# A Nanobody on a Peptidase A2 Domain: Reading the Interface One Mutation at a Time

The surface in question is a strand of alternating greasy and polar residues, bordered by loops, a short helical stretch and the flexible start of the chain. It belongs to a Peptidase A2 domain-containing protein from Bacillota, and the binder covering it is a nanobody, a single antibody domain. No laboratory binding data stand behind what follows: the structures and the effects of mutations are all computed.

Target sequence: MNIHMEDGLPIVSVSLGYKGRILILNNVLLDTGCSNTIFDTDEVEEVGLIIDRKNGRPTRMYGVGGESELCFEQTIRDLEIDNFLLDSFQLQLGITKETYGFNGILGIDFMIKSGLVIDLKEKTAYRK

Starting binder sequence: QVQLVESGGGLVQPGGSLRLSCAASGFTFSTYIMGWFRQDPGKEREFVAALSGNGGVAAYADSVKGRFTISRDNAKNTLYLQMNNPKPEDTAVYYCARLRSRTFVNSADEYDYWGQGTQVTVSS

Folding the sequences together gives this model.
Amino acid sequence: MNIHMEDGLPIVSVSLGYKGRILILNNVLLDTGCSNTIFDTDEVEEVGLIIDRKNGRPTRMYGVGGESELCFEQTIRDLEIDNFLLDSFQLQLGITKETYGFNGILGIDFMIKSGLVIDLKEKTAYRK
Amino acid sequence: QVQLVESGGGLVQPGGSLRLSCAASGFTFSTYIMGWFRQDPGKEREFVAALSGNGGVAAYADSVKGRFTISRDNAKNTLYLQMNNPKPEDTAVYYCARLRSRTFVNSADEYDYWGQGTQVTVSS
Repeated sequence: MNIHMEDGLPIVSVSLGYKGRILILNNVLLDTGCSNTIFDTDEVEEVGLIIDRKNGRPTRMYGVGGESELCFEQTIRDLEIDNFLLDSFQLQLGITKETYGFNGILGIDFMIKSGLVIDLKEKTAYRK
Repeated sequence: QVQLVESGGGLVQPGGSLRLSCAASGFTFSTYIMGWFRQDPGKEREFVAALSGNGGVAAYADSVKGRFTISRDNAKNTLYLQMNNPKPEDTAVYYCARLRSRTFVNSADEYDYWGQGTQVTVSS
């Protein structure tokens, strides 16, 4: 994936595959400082990634100034991120566009599972 | 007028390689997601691959992952499909298509313009 620097932050686009549909999601922050991957609910609802209010776990994500916003963590099966199939993945869904200005954050959890290599000089990320 | 013209089809042996091209005209090529589809006689069109306007994000059907590579040259308004290690089941007419707007890249109904197709035959 190609990294585009926006205001000093590494921004990527990814493909999301779920329930037989594939969407390209732009404006995703690549963040090694975030332990969990989160997508914006409005941006991914169309592909069927919807907050499970019954079985999902409420958790907090923190914005500028230390304020927190409620998001939901849930197990998603057979999610594909950037052509990498995740049989089972703890995905967070929240209002990241309003909170952070991004359509999502790719966190350490995805980076480890996919074996992602980030080359900041060449502005690329790829799987080994 | 929007035109998409495929070329580069033909006969290829299993394990060989073939490169398809799609020449685009009549629109701002670099702003559109482009896709490759294929069709066997009597079957629906099958998604093969799609590529973002700047070429930075590709999506592939499971059946072609690791074997096919989609790419584009926006200076030449040309989309490519590199077919490595083709199999007899890859035999089909291959179509280049333009995605109408941001939507599902693997749904043929979301593509508004199509080429005439190029035949690829992988010998059995």

Residues are numbered sequentially along each chain, not by an antibody scheme.

Three parts of the binder do most of the touching. In CDR3, V105 pairs backbone to backbone with target I22 and rests against I22 and I24. Next to it, the N106 side chain hydrogen-bonds to the backbone of target G20 and I22, while F104 covers target R21, E46 and V47. In CDR2, V57 lies against target S13, V14, S15 and I24, and the backbone of A58 bonds to N83. From the framework, F47 presses on I22 and K65 forms a salt bridge with E80. Each design below changes one residue of the reference, the best design so far.

## CDR2, facing the start of the target chain

The first design carries G56P, in the CDR2 loop. The affinity conferred by G56P is predicted to trail that of the reference, which stays as it is. G56 only grazes target M1 and N2, whereas P56 sits firmly against N2. The added contact does not explain the loss; proline's stiffness may suit this loop poorly, though that is only an inference.

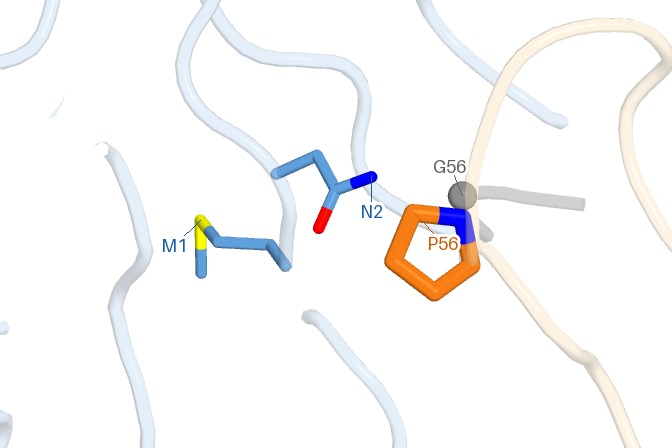
G56P in CDR2, with target residues M1 and N2; the old side chain is gray, the new one orange and the target blue. Throughout, dashed lines are the polar contacts of just the one model drawn; only those that persist from model to model count as bonds in the text.

The next design places N54D two positions earlier in the loop. With N54D introduced, the predicted affinity of the binder for the target rises, and D54 joins the reference. N54 has no lasting contact with the target, while D54 hydrogen-bonds to target H4. An acidic group probably suits a histidine, which can carry positive charge. Nearby, binder A59 also comes to rest on target I22.

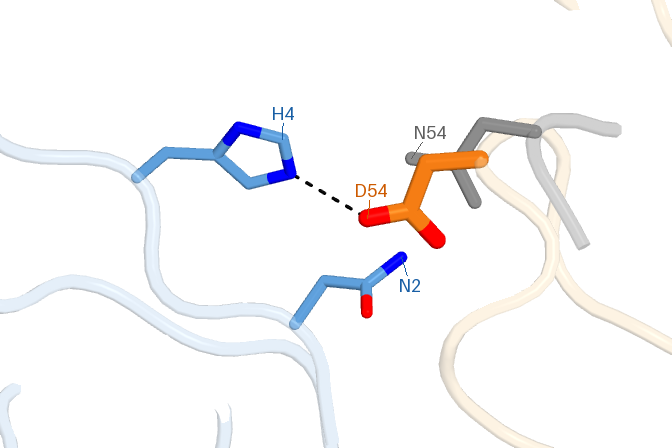
N54D in CDR2, with target residues N2 and H4.

## CDR3, along the central strand

N106E swaps a neutral amide for a longer, negatively charged side chain. The N106E variant is predicted to engage the target far less strongly than the reference does, so N106 stays. N106 bonds through its side chain to the backbone of G20 and I22 and also touches R21 and I22. For E106 the model finds no dependable placement, so its new contacts cannot be read. Losing the neutral amide is a likely part of the problem.

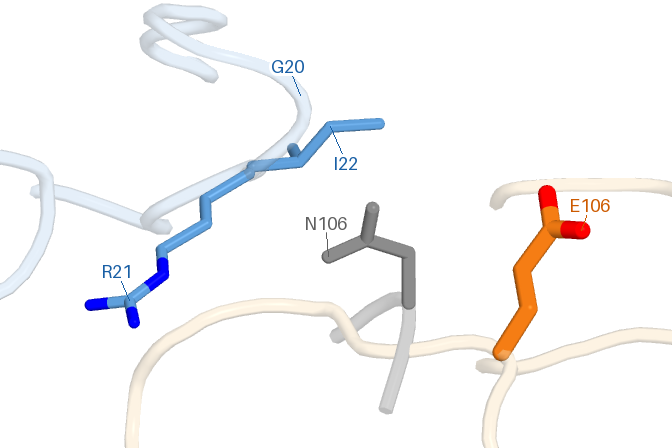
N106E in CDR3, with target residues G20, R21 and I22.

N106G removes the side chain at the same position altogether. Once N106G is introduced, the interaction between this binder and the target is predicted to weaken greatly, and the reference is unchanged. G106 has only a slight touch on I22 in place of the hydrogen bonds to G20 and I22, and A59 loses its contact with I22 as well. With no side chain, glycine cannot replace what the amide supplied, which probably accounts for much of the drop.

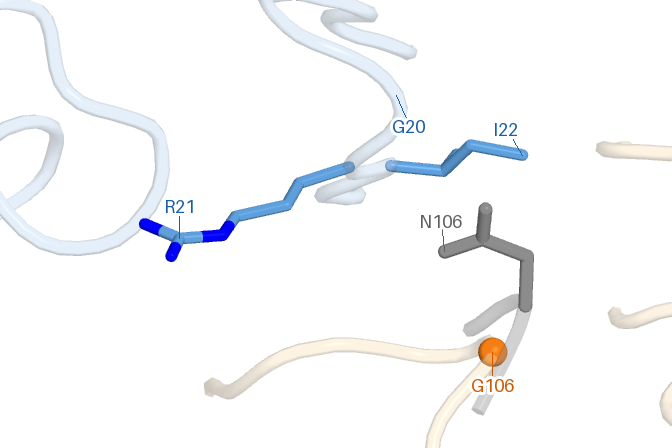
N106G in CDR3, with target residues G20, R21 and I22.

T103V lies earlier in CDR3 and trades a hydroxyl for a methyl group at nearly constant size. With T103V in place, the target is predicted to be engaged worse than by the reference, which keeps T103. T103 lightly touches target I22, L23 and E46; V103 keeps the first two touches and loses the one to E46. Contacts this faint do not really explain the result.

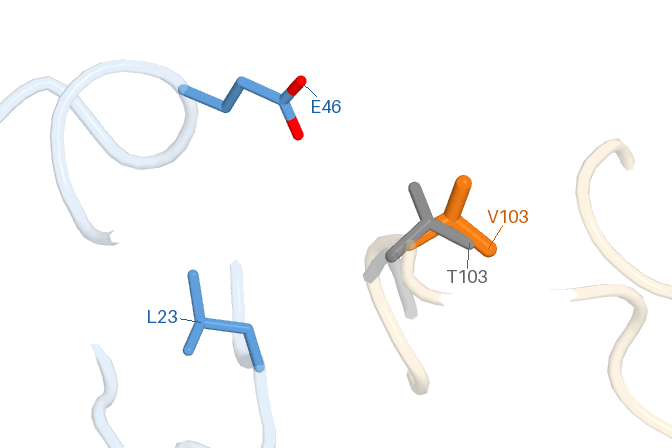
T103V in CDR3, with target residues L23 and E46.

## CDR2 again, around the target's H4

G55H puts a bulky aromatic ring beside D54. The interface with the target after G55H is predicted to be about as stable as before, and G55 is kept. G55 merely brushes N2. H55 bonds to N2 through its backbone and lies against H4, and binder K65 gains a contact with N83, but A59 leaves I22. The gains and the loss may roughly cancel.

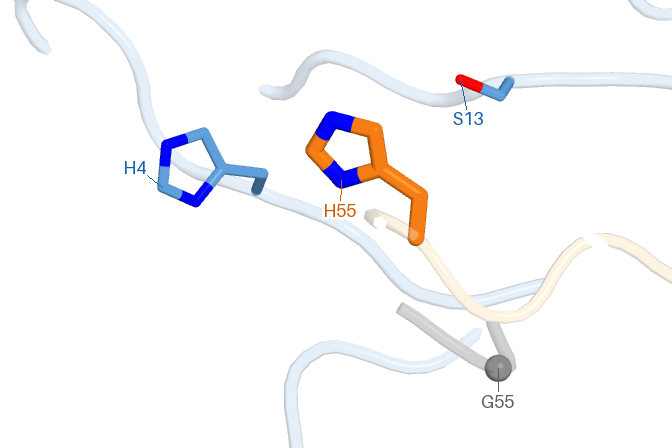
G55H in CDR2, with target residues H4 and S13; the old binder is laid onto the new pose.

D54L returns to the residue introduced earlier and replaces its charge with a greasy side chain. The affinity conferred by D54L is predicted to trail that of the reference, so D54 remains. The hydrogen bond from D54 to H4 disappears, L54 finds no steady partner on the target, and A59 again loses I22. A hydrocarbon side chain cannot make that polar bond, which is a plausible reason for the decline.

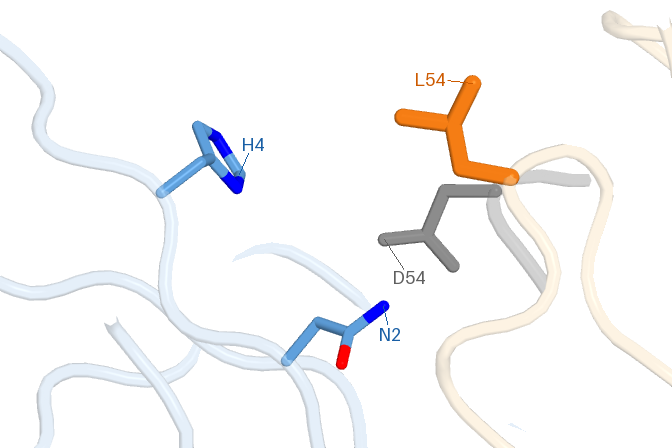
D54L in CDR2, with target residues N2 and H4.

## CDR3, from F104 to N106

N106Y brings a large aromatic ring to the position already tried with glutamate and glycine. With N106Y introduced, the predicted affinity of the binder for the target falls steeply, and N106 stays. The bonds from N106 to the backbone of G20 and I22 are at stake once more, and the model cannot place Y106 reliably. The ring is much larger than asparagine and lacks its amide, so a poor fit is likely.

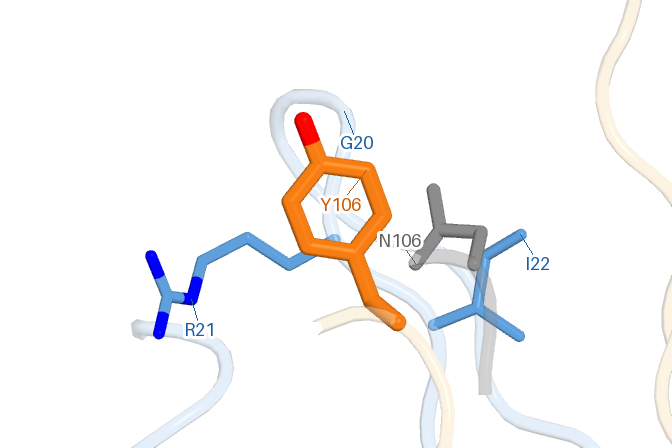
N106Y in CDR3, with target residues G20, R21 and I22.

N106S is a gentler swap, to a side chain that is smaller but still polar. The N106S variant is predicted to engage the target far less strongly than the reference does, and it is not carried forward. Again no trustworthy pose emerges to show what S106 touches. Serine can form hydrogen bonds, so polarity alone does not seem to be enough here; its shorter reach may be the shortcoming.

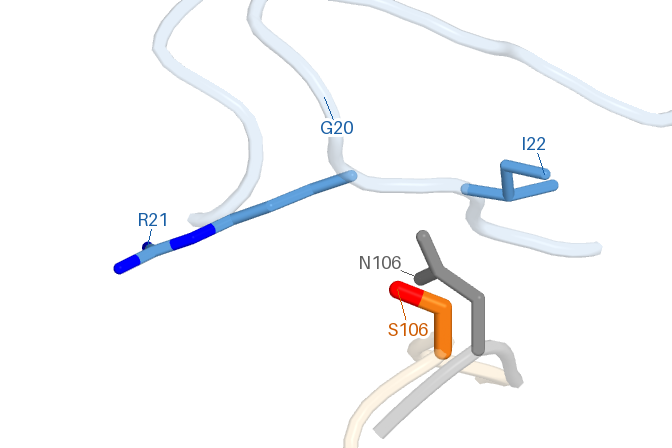
N106S in CDR3, with target residues G20, R21 and I22; the variant is laid onto the earlier design's pose.

F104E replaces an aromatic ring with a negative charge. Once F104E is introduced, the interaction between this binder and the target is predicted to persist almost unaltered, and the reference keeps F104. The ring covers R21, E46 and V47. E104 instead forms a salt bridge with R21, still lies against it, and bonds to E46 through its own backbone. Attraction between opposite charges plausibly makes up for the lost aromatic contact.

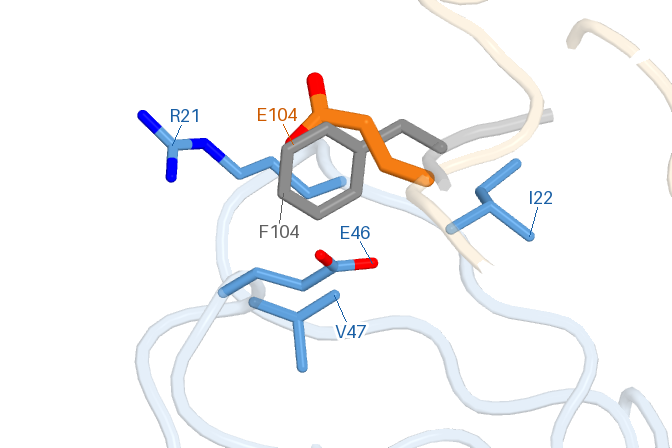
F104E in CDR3, with target residues R21, I22, E46 and V47.

V105L enlarges a greasy side chain in the middle of the strand contact. With V105L in place, the target is predicted to be engaged about as well as by the reference, which retains V105. L105 keeps both the backbone pairing with I22 and the contacts with I22 and I24. Both side chains are hydrophobic, as are their target neighbors, which fits the even result.

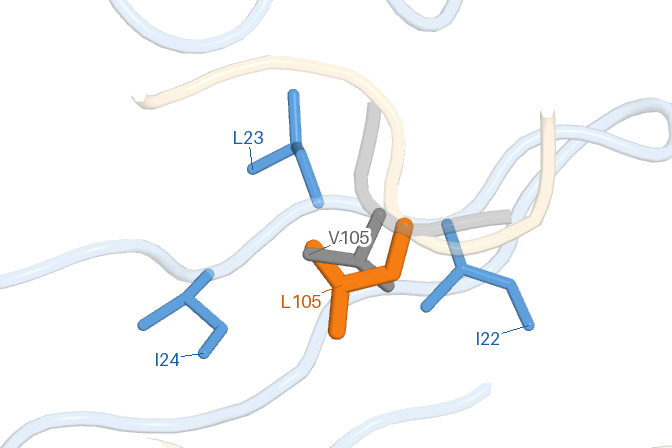
V105L in CDR3, with target residues I22, L23 and I24.

V105Q puts a polar amide at that same position. The interface with the target after V105Q is predicted to be far less stable, and V105 stays. The model gives no reliable pose for Q105, so the fate of the individual contacts is unknown. A polar side chain facing I22 and I24 is a likely mismatch.

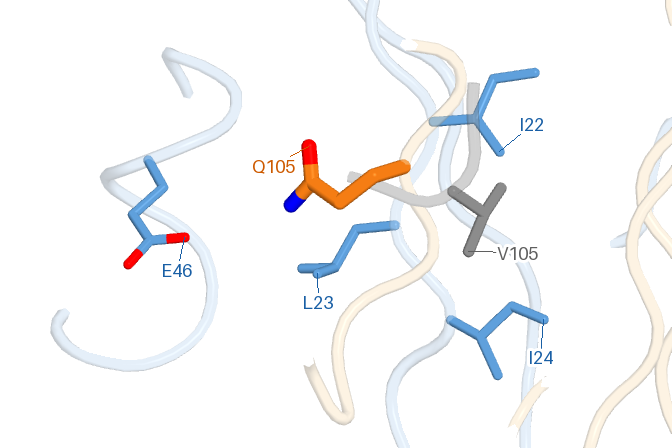
V105Q in CDR3, with target residues I22, L23, I24 and E46; the variant is laid onto the earlier design's pose.

## CDR2, over the S13–S15 stretch

V57T exchanges a methyl group for a hydroxyl with little change in size. The affinity conferred by V57T is predicted to exceed that of the reference, and T57 is carried forward. V57 touches S13, V14, S15 and I24. T57 gives up I24 but adds a side-chain hydrogen bond to the backbone of S13, a probable source of the gain. Elsewhere, the backbone of Y60 bonds to N83, while A59 moves off I22.

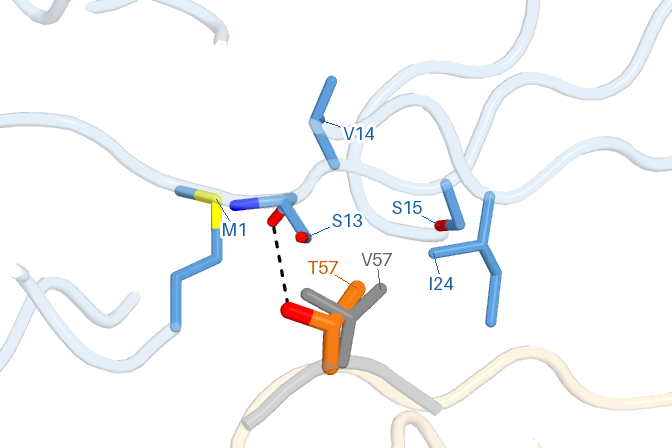
V57T in CDR2, with target residues M1, S13, V14, S15 and I24.

S52N lengthens a small polar side chain at the start of CDR2. With S52N introduced, the predicted affinity of the binder for the target rises, and N52 joins the reference. S52 scarcely reaches I24, whereas N52 rests against it. D54 also gains a hydrogen bond to N2, while T57 loses its contact with S15. The larger side chain probably helps by covering more of I24.

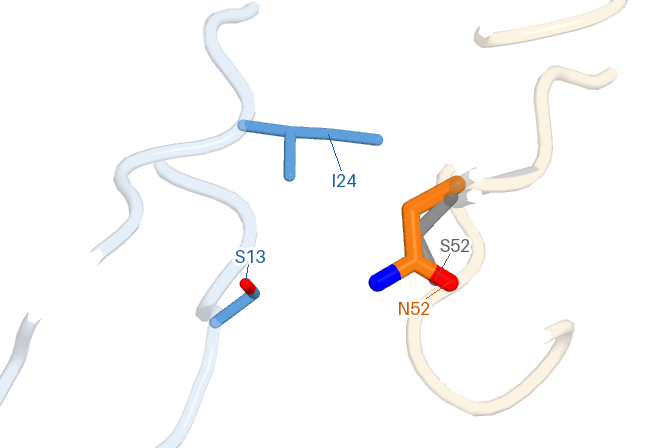
S52N in CDR2, with target residues S13 and I24.

T57Q replaces the newly adopted threonine with a longer amide. The T57Q variant is predicted to engage the target far less strongly than the reference does, so T57 stays. Q57 still touches S13 and V14 and bonds to S15 and D82, but the bond to the S13 backbone is gone. I33 also loses I24, and D54 loses N2. The extra bulk may disturb these neighbors, at a cost the new bonds do not repay.

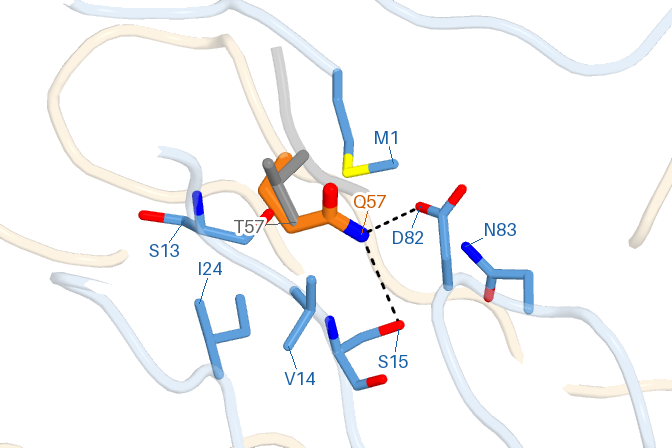
T57Q in CDR2, with target residues M1, S13, V14, S15, I24, D82 and N83.

## CDR3, at N106

N106P puts a rigid, nonpolar ring where the asparagine sits. Once N106P is introduced, the interaction between this binder and the target is predicted to weaken greatly, and the reference keeps N106. No reliable pose is available for P106. Proline has no side-chain group able to hydrogen-bond to the backbone of G20 and I22, a likely reason for the loss.

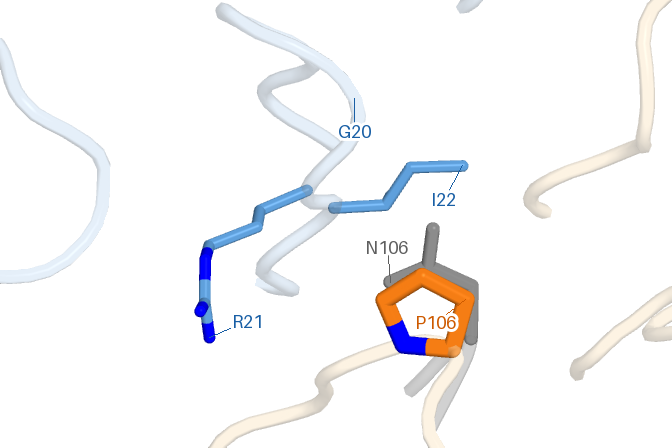
N106P in CDR3, with target residues G20, R21 and I22; the variant is laid onto the earlier design's pose.

## The complete interface

The best design combines S52N, N54D and V57T, and its predicted affinity is far above that of the starting binder.

Final binder sequence: QVQLVESGGGLVQPGGSLRLSCAASGFTFSTYIMGWFRQDPGKEREFVAALNGDGGTAAYADSVKGRFTISRDNAKNTLYLQMNNPKPEDTAVYYCARLRSRTFVNSADEYDYWGQGTQVTVSS

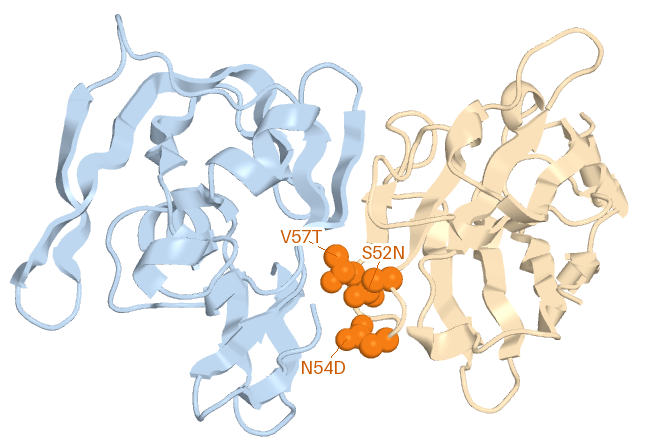
The whole final complex, with the target in pale blue, the binder in pale orange and the side chains that differ from the start as orange spheres.

## What this target wants from a binder

The predictions favor a CDR3 that lines up with the central strand. Position 106 is the most demanding: asparagine bonds to the backbone of G20 and I22, and glutamate, glycine, tyrosine, serine and proline all rank far below it. Position 105 calls for a hydrophobic side chain against I22 and I24; valine and leucine serve equally, and glutamine is best avoided. Position 104 is more forgiving, accepting either an aromatic ring or a negative charge near R21. Threonine is preferred to valine at 103, for reasons the contacts leave open.

In CDR2, position 54 favors an acid near H4 over asparagine or leucine. Position 57 favors a compact side chain that can bond to the S13 backbone: threonine ranks above valine and far above the longer glutamine. Asparagine at 52 appears to help by covering I24, though neighboring contacts shift with it and only serine is available for comparison. Glycine is preferred to proline at 56, while 55 tolerates either glycine or histidine.

The salt bridge from K65 to E80 looks worth keeping, but no mutation tests it. The broader lesson is to match greasy with greasy, to meet exposed backbone with a side chain of the right size and polarity, and not to assume that more contacts mean a better predicted binder.